# Side-chain swaps in an antibody against an Arthrobacter DUF2384 protein

The target is a DUF2384 domain-containing protein, or one domain of it, from an unclassified Arthrobacter. The binder is an antibody Fv. All structures and binding effects here are computed, not measured.

Target: MSDGPEVIAQRLLTLLGDDVVAALLDVSTGEPGRWAIGQEVPNEEYLVKLADLDTLAGHLRTAFTPAQARLWLEGHDAHLNDRPIDVYRREGSAAVIEAIRAHEQGAFA

Starting design: VH: QVQLKESGPGLVAPSQSLSITCTVSGFSLTRYAVHWVRQPPGKGLEWLGVINIRGKEQYNSALMSRLSINRDNSKSQVFLKLNSLQTDDTAIYYCARPSKSHGSSFSYWGQGTLVTVSA VL: DIQMTQSPASLSASVGETVTITCRASENVYDELAWYQHKQGKSPQLLVYNANKLAEGVPSRFSGSGSGTQFSLKINSLQPEDFGSYYCQHLYYPVDTFGGGTKLEIK

Predicted complex (target, then binder):
Amino acid sequence: MSDGPEVIAQRLLTLLGDDVVAALLDVSTGEPGRWAIGQEVPNEEYLVKLADLDTLAGHLRTAFTPAQARLWLEGHDAHLNDRPIDVYRREGSAAVIEAIRAHEQGAFA
Amino acid sequence: QVQLKESGPGLVAPSQSLSITCTVSGFSLTRYAVHWVRQPPGKGLEWLGVINIRGKEQYNSALMSRLSINRDNSKSQVFLKLNSLQTDDTAIYYCARPSKSHGSSFSYWGQGTLVTVSA
Amino acid sequence: DIQMTQSPASLSASVGETVTITCRASENVYDELAWYQHKQGKSPQLLVYNANKLAEGVPSRFSGSGSGTQFSLKINSLQPEDFGSYYCQHLYYPVDTFGGGTKLEIK
């Protein structure tokens, strides 16, 4: 049914790159890449975090190019009054997804 | 109790092939990659390659034309094969496994097996 | 493959002294750097992982630092059991490489 951690990690790295994925998950920079090529298996906690981040990545792909997504995550967002990457680390995907939707609506206004 | 143990031929003639078996216990080859490292006499450690949890290999590019790594999950064994041996392939050969708690660093090593390539 | 240049190749020091060994990567390996101690007749032992994190059971006189392409291992207050060889290793996938090693001799 769902993609395994290797496929999820590969997808995330393609969109966001090593630095950003590792920062979002609060792991060492090489860890998502090692998951992506099967040199390591994420533990249960990180399987859940990967799935959650993959949900966010789906929304990022809809709203941004890869370059824009990386810049947006690391910059200051007015809806969040914070950096999306920092909000994600604290609260997970839900608040960040809401901010993406606000960004899309504001672009139209 | 994670353990790795290398078993090799000891002495091999030049131009022949080297085969070394790493027998593991305390973990599954579908859960951890296994790496190969060697140390020639009087020289440093040299990483040779890895077989990942899906059975796919990556090799040191200097040796990749002569190396192959295979495994048999049901026997808990990983195999190193090095073809076209030369005398400078003489080394202690190790297999090693990453630690989950220390990322990809090698916390578990076999005791090593000496292979001498000599006419 | 990323090349690791380790220096010095050999080093002599007295018990109680502090020594520093360095390692340079040819490309950015971030913090994916480990240090090993290797004594003759034994398997290598992990000392430091992720550049600056001490492995379990390793005395606090060992410490690692650095990121990117420049890394150091520091051994404070050398003890007789610290003689041997030391290796850095980058672990930034997919291919690993070791530094050339440093032989530490106690005077």

H: and L: mark heavy- and light-chain residues, numbered sequentially along each chain. Target residues have no prefix.

The starting design sits across helices and loops. In CDR-H2, H:Asn52 and H:Arg54 hydrogen-bond to the Ile37 backbone, H:Ile53 pairs backbones with Gly38, and H:Arg54 forms a salt bridge with Glu6. In CDR-L1, L:Tyr30 hydrogen-bonds to Asp19, while L:Glu32 grips the Ser28–Gly30 stretch and pairs with Arg34. In CDR-L3, L:Tyr92 and L:Tyr93 both hydrogen-bond to Asp18.

Each mutant is built on and compared with the best design so far, the incumbent. Swaps come in pairs, so their individual effects are inferences.

## H:N52K/L:Y93Q

This mutant comes out behind in the prediction. Lysine is much longer than H:Asn52, which lies against Gly38, and glutamine lacks the ring that L:Tyr93 lays over Asp18, Gly33 and Ile37. Either could spoil the fit, but the pose is too uncertain to tell.

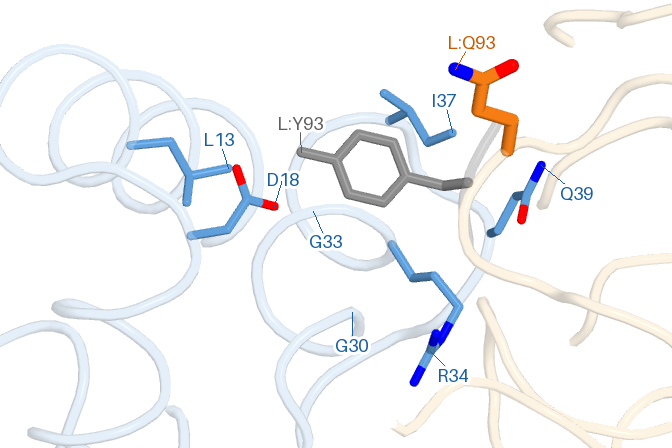
L:Y93Q laid onto the earlier pose near Asp18, Gly33 and Ile37, with the old side chain gray, the new one orange and target residues blue. These views use one predicted model apiece and draw its polar contacts as dashes; the text counts only contacts that most of the models share.

## H:S104R/L:Y93F

Computed binding goes down sharply, and no reliable pose emerges. H:Ser104 in CDR-H3 rests against Arg34, so arginine there may bring two positive charges together. Phenylalanine keeps the ring of L:Tyr93 but lacks the hydroxyl for bonding to Asp18.

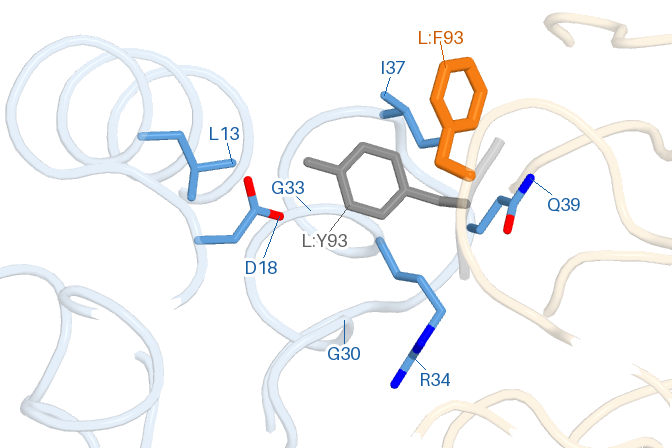
L:Y93F laid onto the earlier pose near Asp18, Gly33 and Ile37.

## H:N52T/H:G103L

The pair is computed to be unfavorable. Threonine may be too short to reproduce the bond from H:Asn52 to Ile37, and leucine adds bulk where H:Gly103 only grazes Glu40. Without a trustworthy pose, both explanations are tentative.

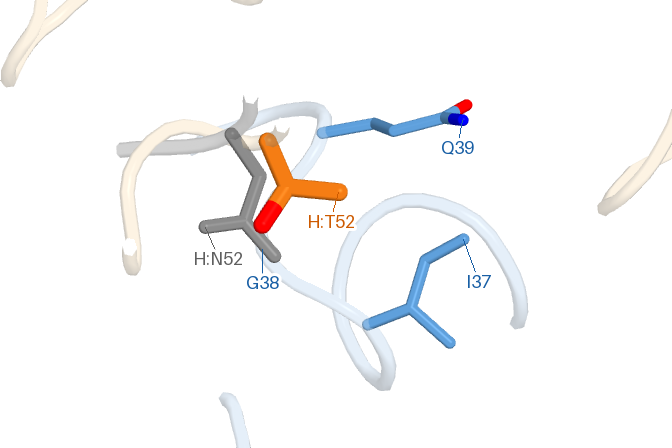
H:N52T beside Ile37, Gly38 and Gln39.

## L:D31E/L:Y93F

Predicted affinity is lower. Glutamate lengthens L:Asp31, which hardly reaches Ser28 and Thr29, but its new contacts cannot be placed reliably. This second setback with L:Y93F hints that the hydroxyl matters.

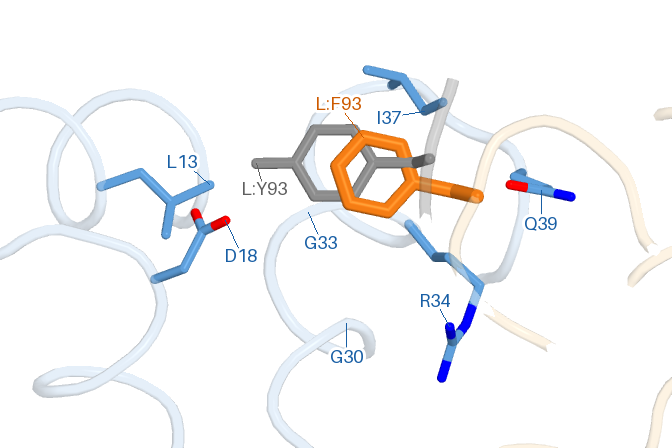
L:Y93F with Asp18, Arg34 and Ile37.

## H:R54N/L:D31E

These swaps are predicted to strengthen binding greatly, and the mutant becomes the incumbent. H:Asn54 trades the Glu6 salt bridge for a hydrogen bond, keeps the bond to Ile37, and settles against Gly38 with a backbone-to-backbone bond. L:Glu31, one methylene longer than aspartate, now hydrogen-bonds to both the side chain and backbone of Thr29.

Nearby, H:Asn52 switches its bond from Ile37 to Gln39 and H:Ile53 gains contact with Gln39 and Glu40, while H:Ala33 and H:Ser104 lose their contacts. Better-matched side-chain lengths plausibly let both loops sit more snugly.

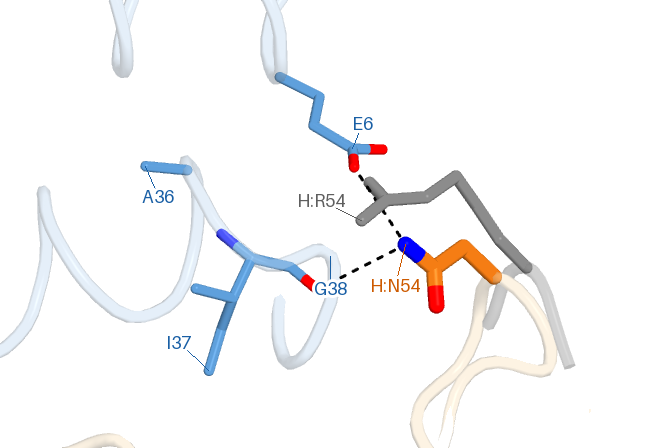
H:R54N with Glu6, Ile37 and Gly38.

## H:I53N/L:L91D

The mutant falls far behind in the prediction. H:Asn53 bonds to the Val41 backbone but gives up isoleucine's Gly38 backbone bond and its packing along Gln39–Val41. Neighboring H:Asn54 loses all its hydrogen bonds to the target. L:Asp91, despite its complementary charge, only brushes Arg34, where the leucine backbone made a hydrogen bond. Nonpolar bulk at H:53 may be what seats CDR-H2.

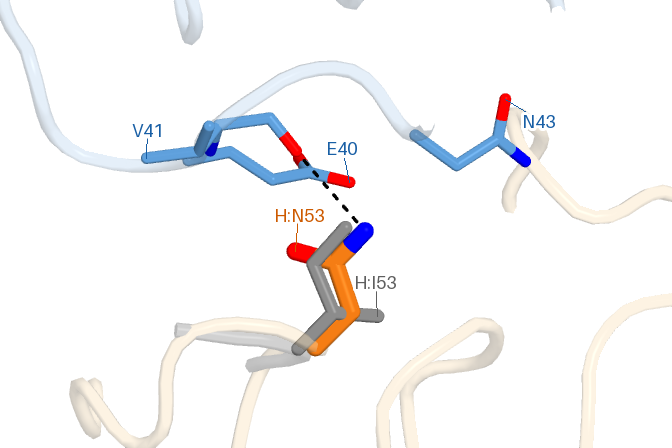
H:I53N near Glu40, Val41 and Asn43, with the old binder laid onto the new pose.

## H:N52E/H:N54D

Predicted affinity is much lower, and the pose becomes uncertain. Both asparagines donate hydrogen bonds through their amides, which carboxylates cannot do. The new negative charges may also repel Glu6 and each other.

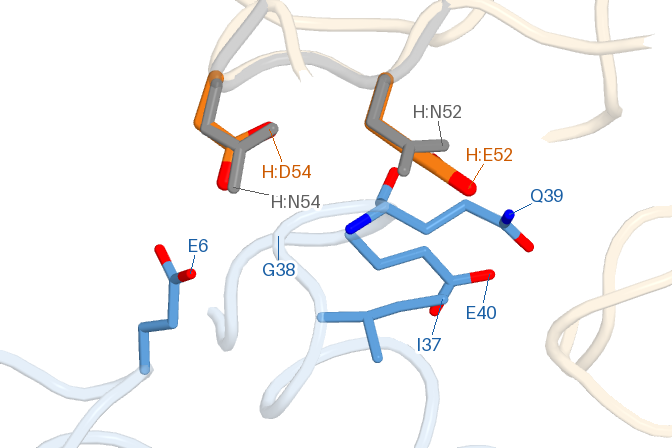
H:N52E/H:N54D laid onto the earlier pose near Glu6, Ile37, Gly38 and Gln39.

## L:E31D/L:Y93S

This combination is computed to be strongly unfavorable. It restores the aspartate that earlier fell short of bonding to Thr29 and removes the ring covering Gly33 and Ile37. No dependable pose results, but serine's hydroxyl is probably too near the backbone to reach Asp18.

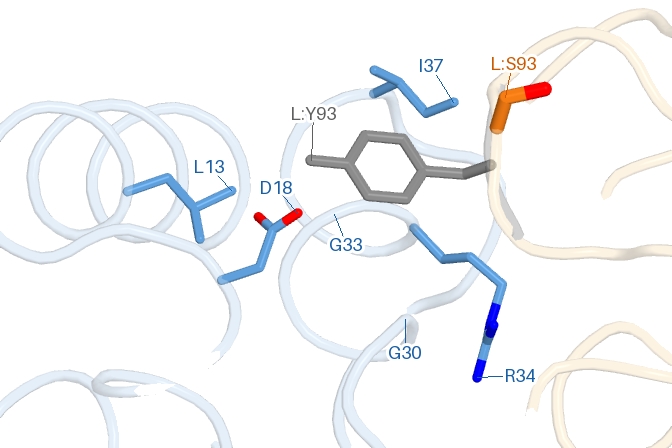
L:Y93S near Asp18, Gly33 and Ile37.

## H:N52L/L:E32W

Computed binding drops steeply, with no settled pose. Leucine cannot make the hydrogen bond from H:Asn52 to Gln39. Tryptophan removes the charge that pairs L:Glu32 with Arg34, and probably crowds the spot where glutamate bonds to Ser28 and Gly30.

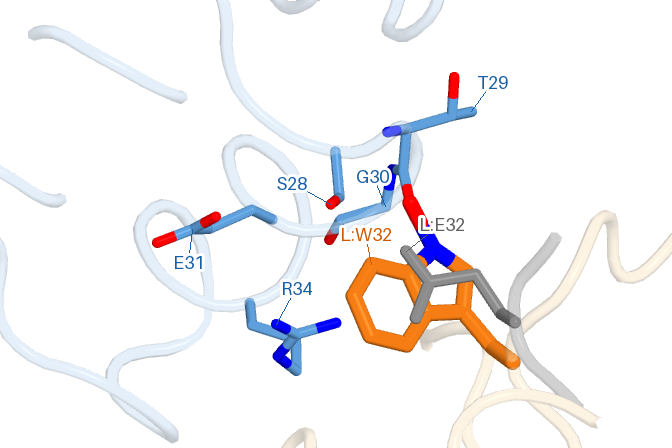
L:E32W with Ser28, Gly30 and Arg34.

## L:Y92E/L:Y93W

The prediction puts this mutant far behind. Both tyrosines that bond to Asp18 are gone. Glutamate may repel that aspartate, and tryptophan may be too broad for the space by Gly33 and Ile37, though the pose is too doubtful to confirm either.

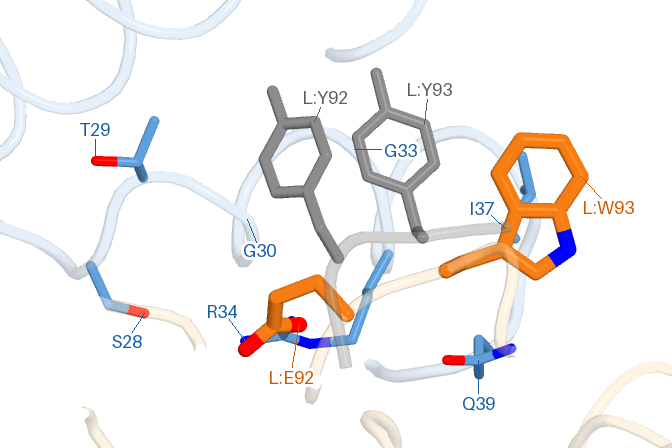
L:Y92E/L:Y93W laid onto the earlier pose near Thr29, Gly30, Gly33 and Ile37.

## H:K100P/L:D96Y

Computed binding goes up, and both swaps join the incumbent. L:Asp96 had no lasting target contact, whereas tyrosine reaches Gln39, lying against it and hydrogen-bonding to it. H:Pro100 gives up lysine's bond to the Val41 backbone and only skims Glu40, while H:Ser104 regains contact with Arg34. The tyrosine is the visible gain, although proline may help by stiffening CDR-H3.

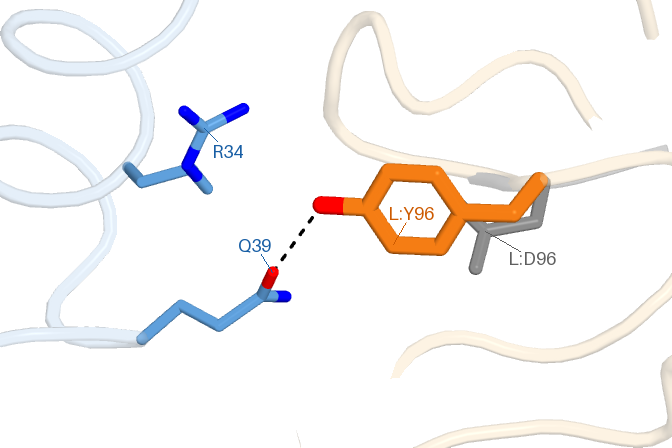
L:D96Y with Arg34 and Gln39.

## H:N52L/H:N54R

These swaps are predicted to weaken binding greatly. H:Leu52 still touches Gly38 and Gln39 but makes no hydrogen bond. H:Arg54 recovers the Glu6 salt bridge while losing asparagine's bonds to Ile37 and Gly38. L:Pro94 gains a backbone bond to Gln39, yet the additions apparently cannot replace the close network of the two amides.

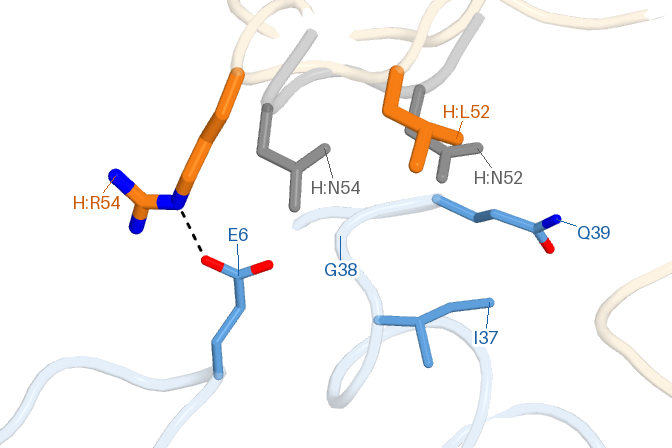
H:N52L/H:N54R with Glu6, Ile37, Gly38 and Gln39.

## H:N52R/L:Y92R

Predicted affinity is far lower, and the binder cannot be placed with confidence. Arginine might seem suited to nearby Asp18, but it replaces the flat L:Tyr92 ring lying on Thr29 and Gly30. At H:52, it is yet another substitute that probably fits less well than the compact amide.

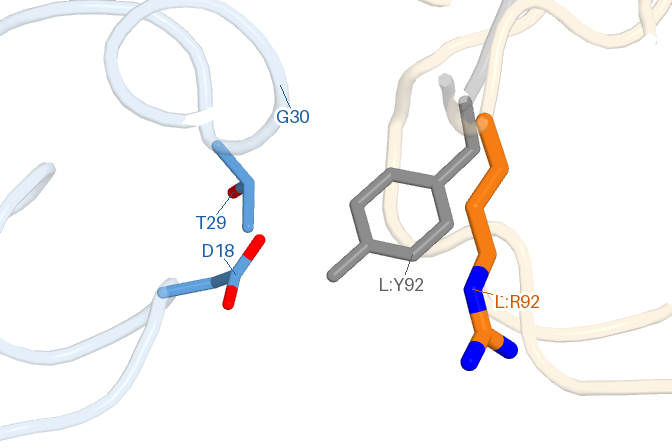
L:Y92R laid onto the earlier pose near Asp18, Thr29 and Gly30.

## H:S104D/L:Y30F

The pair is computed to be highly unfavorable. In the incumbent, H:Ser104 hydrogen-bonds to both Arg34 and Glu40. Aspartate forms a salt bridge with the first but sits close to the like charge of the second. L:Phe30 keeps tyrosine's contact with Thr29, while H:Asn54 and L:Leu91 lose backbone bonds and L:Glu31 loses contact with Ser28. Repulsion from Glu40 is a plausible cause.

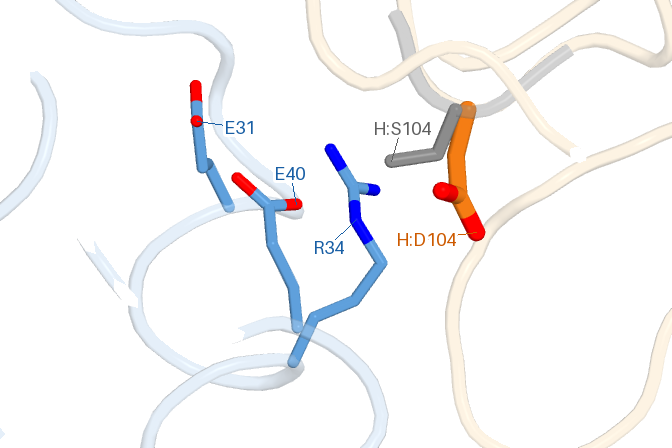
H:S104D with the target's Glu31, Arg34 and Glu40.

## H:S104G/L:L91T

This mutant comes out ahead in the prediction and takes over as incumbent. H:Gly104 sheds serine's hydrogen bonds and scarcely meets Arg34, while L:Thr91 keeps the backbone bond to that arginine.

The gains lie elsewhere: H:Ala33 touches Gln39 again, H:Gln58 hydrogen-bonds to it, and H:Asn52 recovers its Ile37 bond, although H:Asn54 lets go of Gly38. The swapped residues' own contacts do not explain the result, but smaller side chains may let the loops resettle.

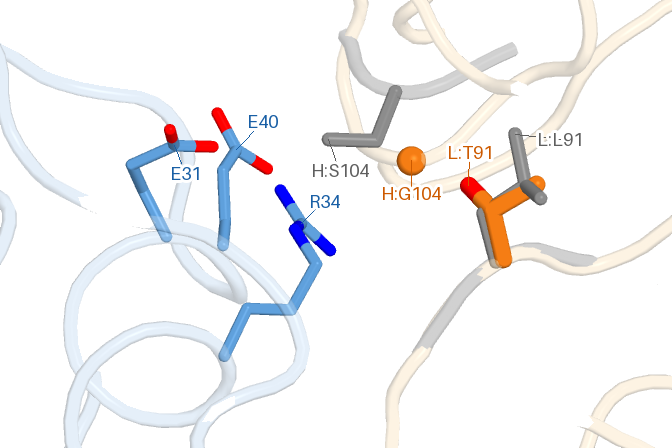
H:S104G/L:L91T with the target's Glu31, Arg34 and Glu40.

## H:R31N/L:Y92F

Predicted affinity is essentially unchanged, so the incumbent stays. H:Arg31 in CDR-H1 only grazes Val41, and asparagine makes no steady contact. L:Phe92 loses the hydrogen bond to Asp18 but rests against it and still covers Thr29 and Gly30, while L:Tyr93 loses contact with Gly30 and Arg34. At L:92, the ring seems to matter more than the hydroxyl.

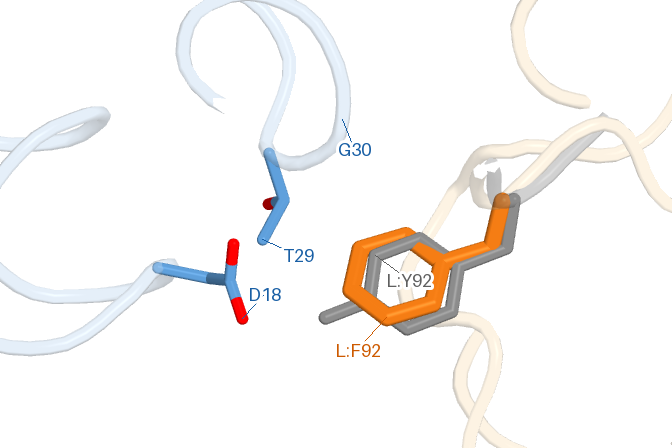
L:Y92F with Asp18, Thr29 and Gly30.

## The best design

The overall best carries H:R54N/H:K100P/H:S104G/L:D31E/L:L91T/L:D96Y. It comes out far ahead of the start in the prediction, with a confidently modelled interface.

Final design: VH: QVQLKESGPGLVAPSQSLSITCTVSGFSLTRYAVHWVRQPPGKGLEWLGVININGKEQYNSALMSRLSINRDNSKSQVFLKLNSLQTDDTAIYYCARPSPSHGGSFSYWGQGTLVTVSA VL: DIQMTQSPASLSASVGETVTITCRASENVYEELAWYQHKQGKSPQLLVYNANKLAEGVPSRFSGSGSGTQFSLKINSLQPEDFGSYYCQHTYYPVYTFGGGTKLEIK

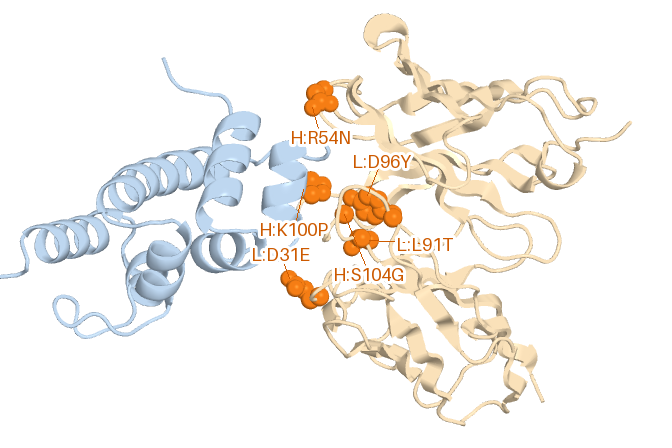
The whole final complex, with the target pale blue, the binder pale orange and side chains that differ from the start as orange spheres.

## What this target wants

Along Ile37–Val41, the predictions favor compact amides at H:52 and H:54, flanking a nonpolar H:Ile53. The asparagines bond to the Ile37 backbone, and H:Asn54 also reaches Glu6. Gln39 offers further hydrogen bonds, taken up by H:Gln58, L:Tyr96 and the L:Pro94 backbone.

On the light-chain side, they favor glutamates at L:31 and L:32, long enough to bond to Ser28–Gly30, with L:Glu32 also pairing with Arg34. An aromatic ring suits L:92, and tyrosine suits L:93, where it bonds to Asp18 and covers Gly33 and Ile37. Near Arg34, small neutral residues at H:104 and L:91 fare best, with the backbones of H:Gly103 and L:Thr91 making the hydrogen bonds.

The predictions argue against charge of either sign at H:52, H:104 or L:92, an acid facing Glu6, and bulk in place of L:Glu32. Every mutant that replaces H:Asn52 or L:Tyr93 is computed to fall behind, though always alongside a second swap. On this surface, a salt bridge is predicted to be a poor trade when it costs close hydrogen bonds or sets a like charge nearby.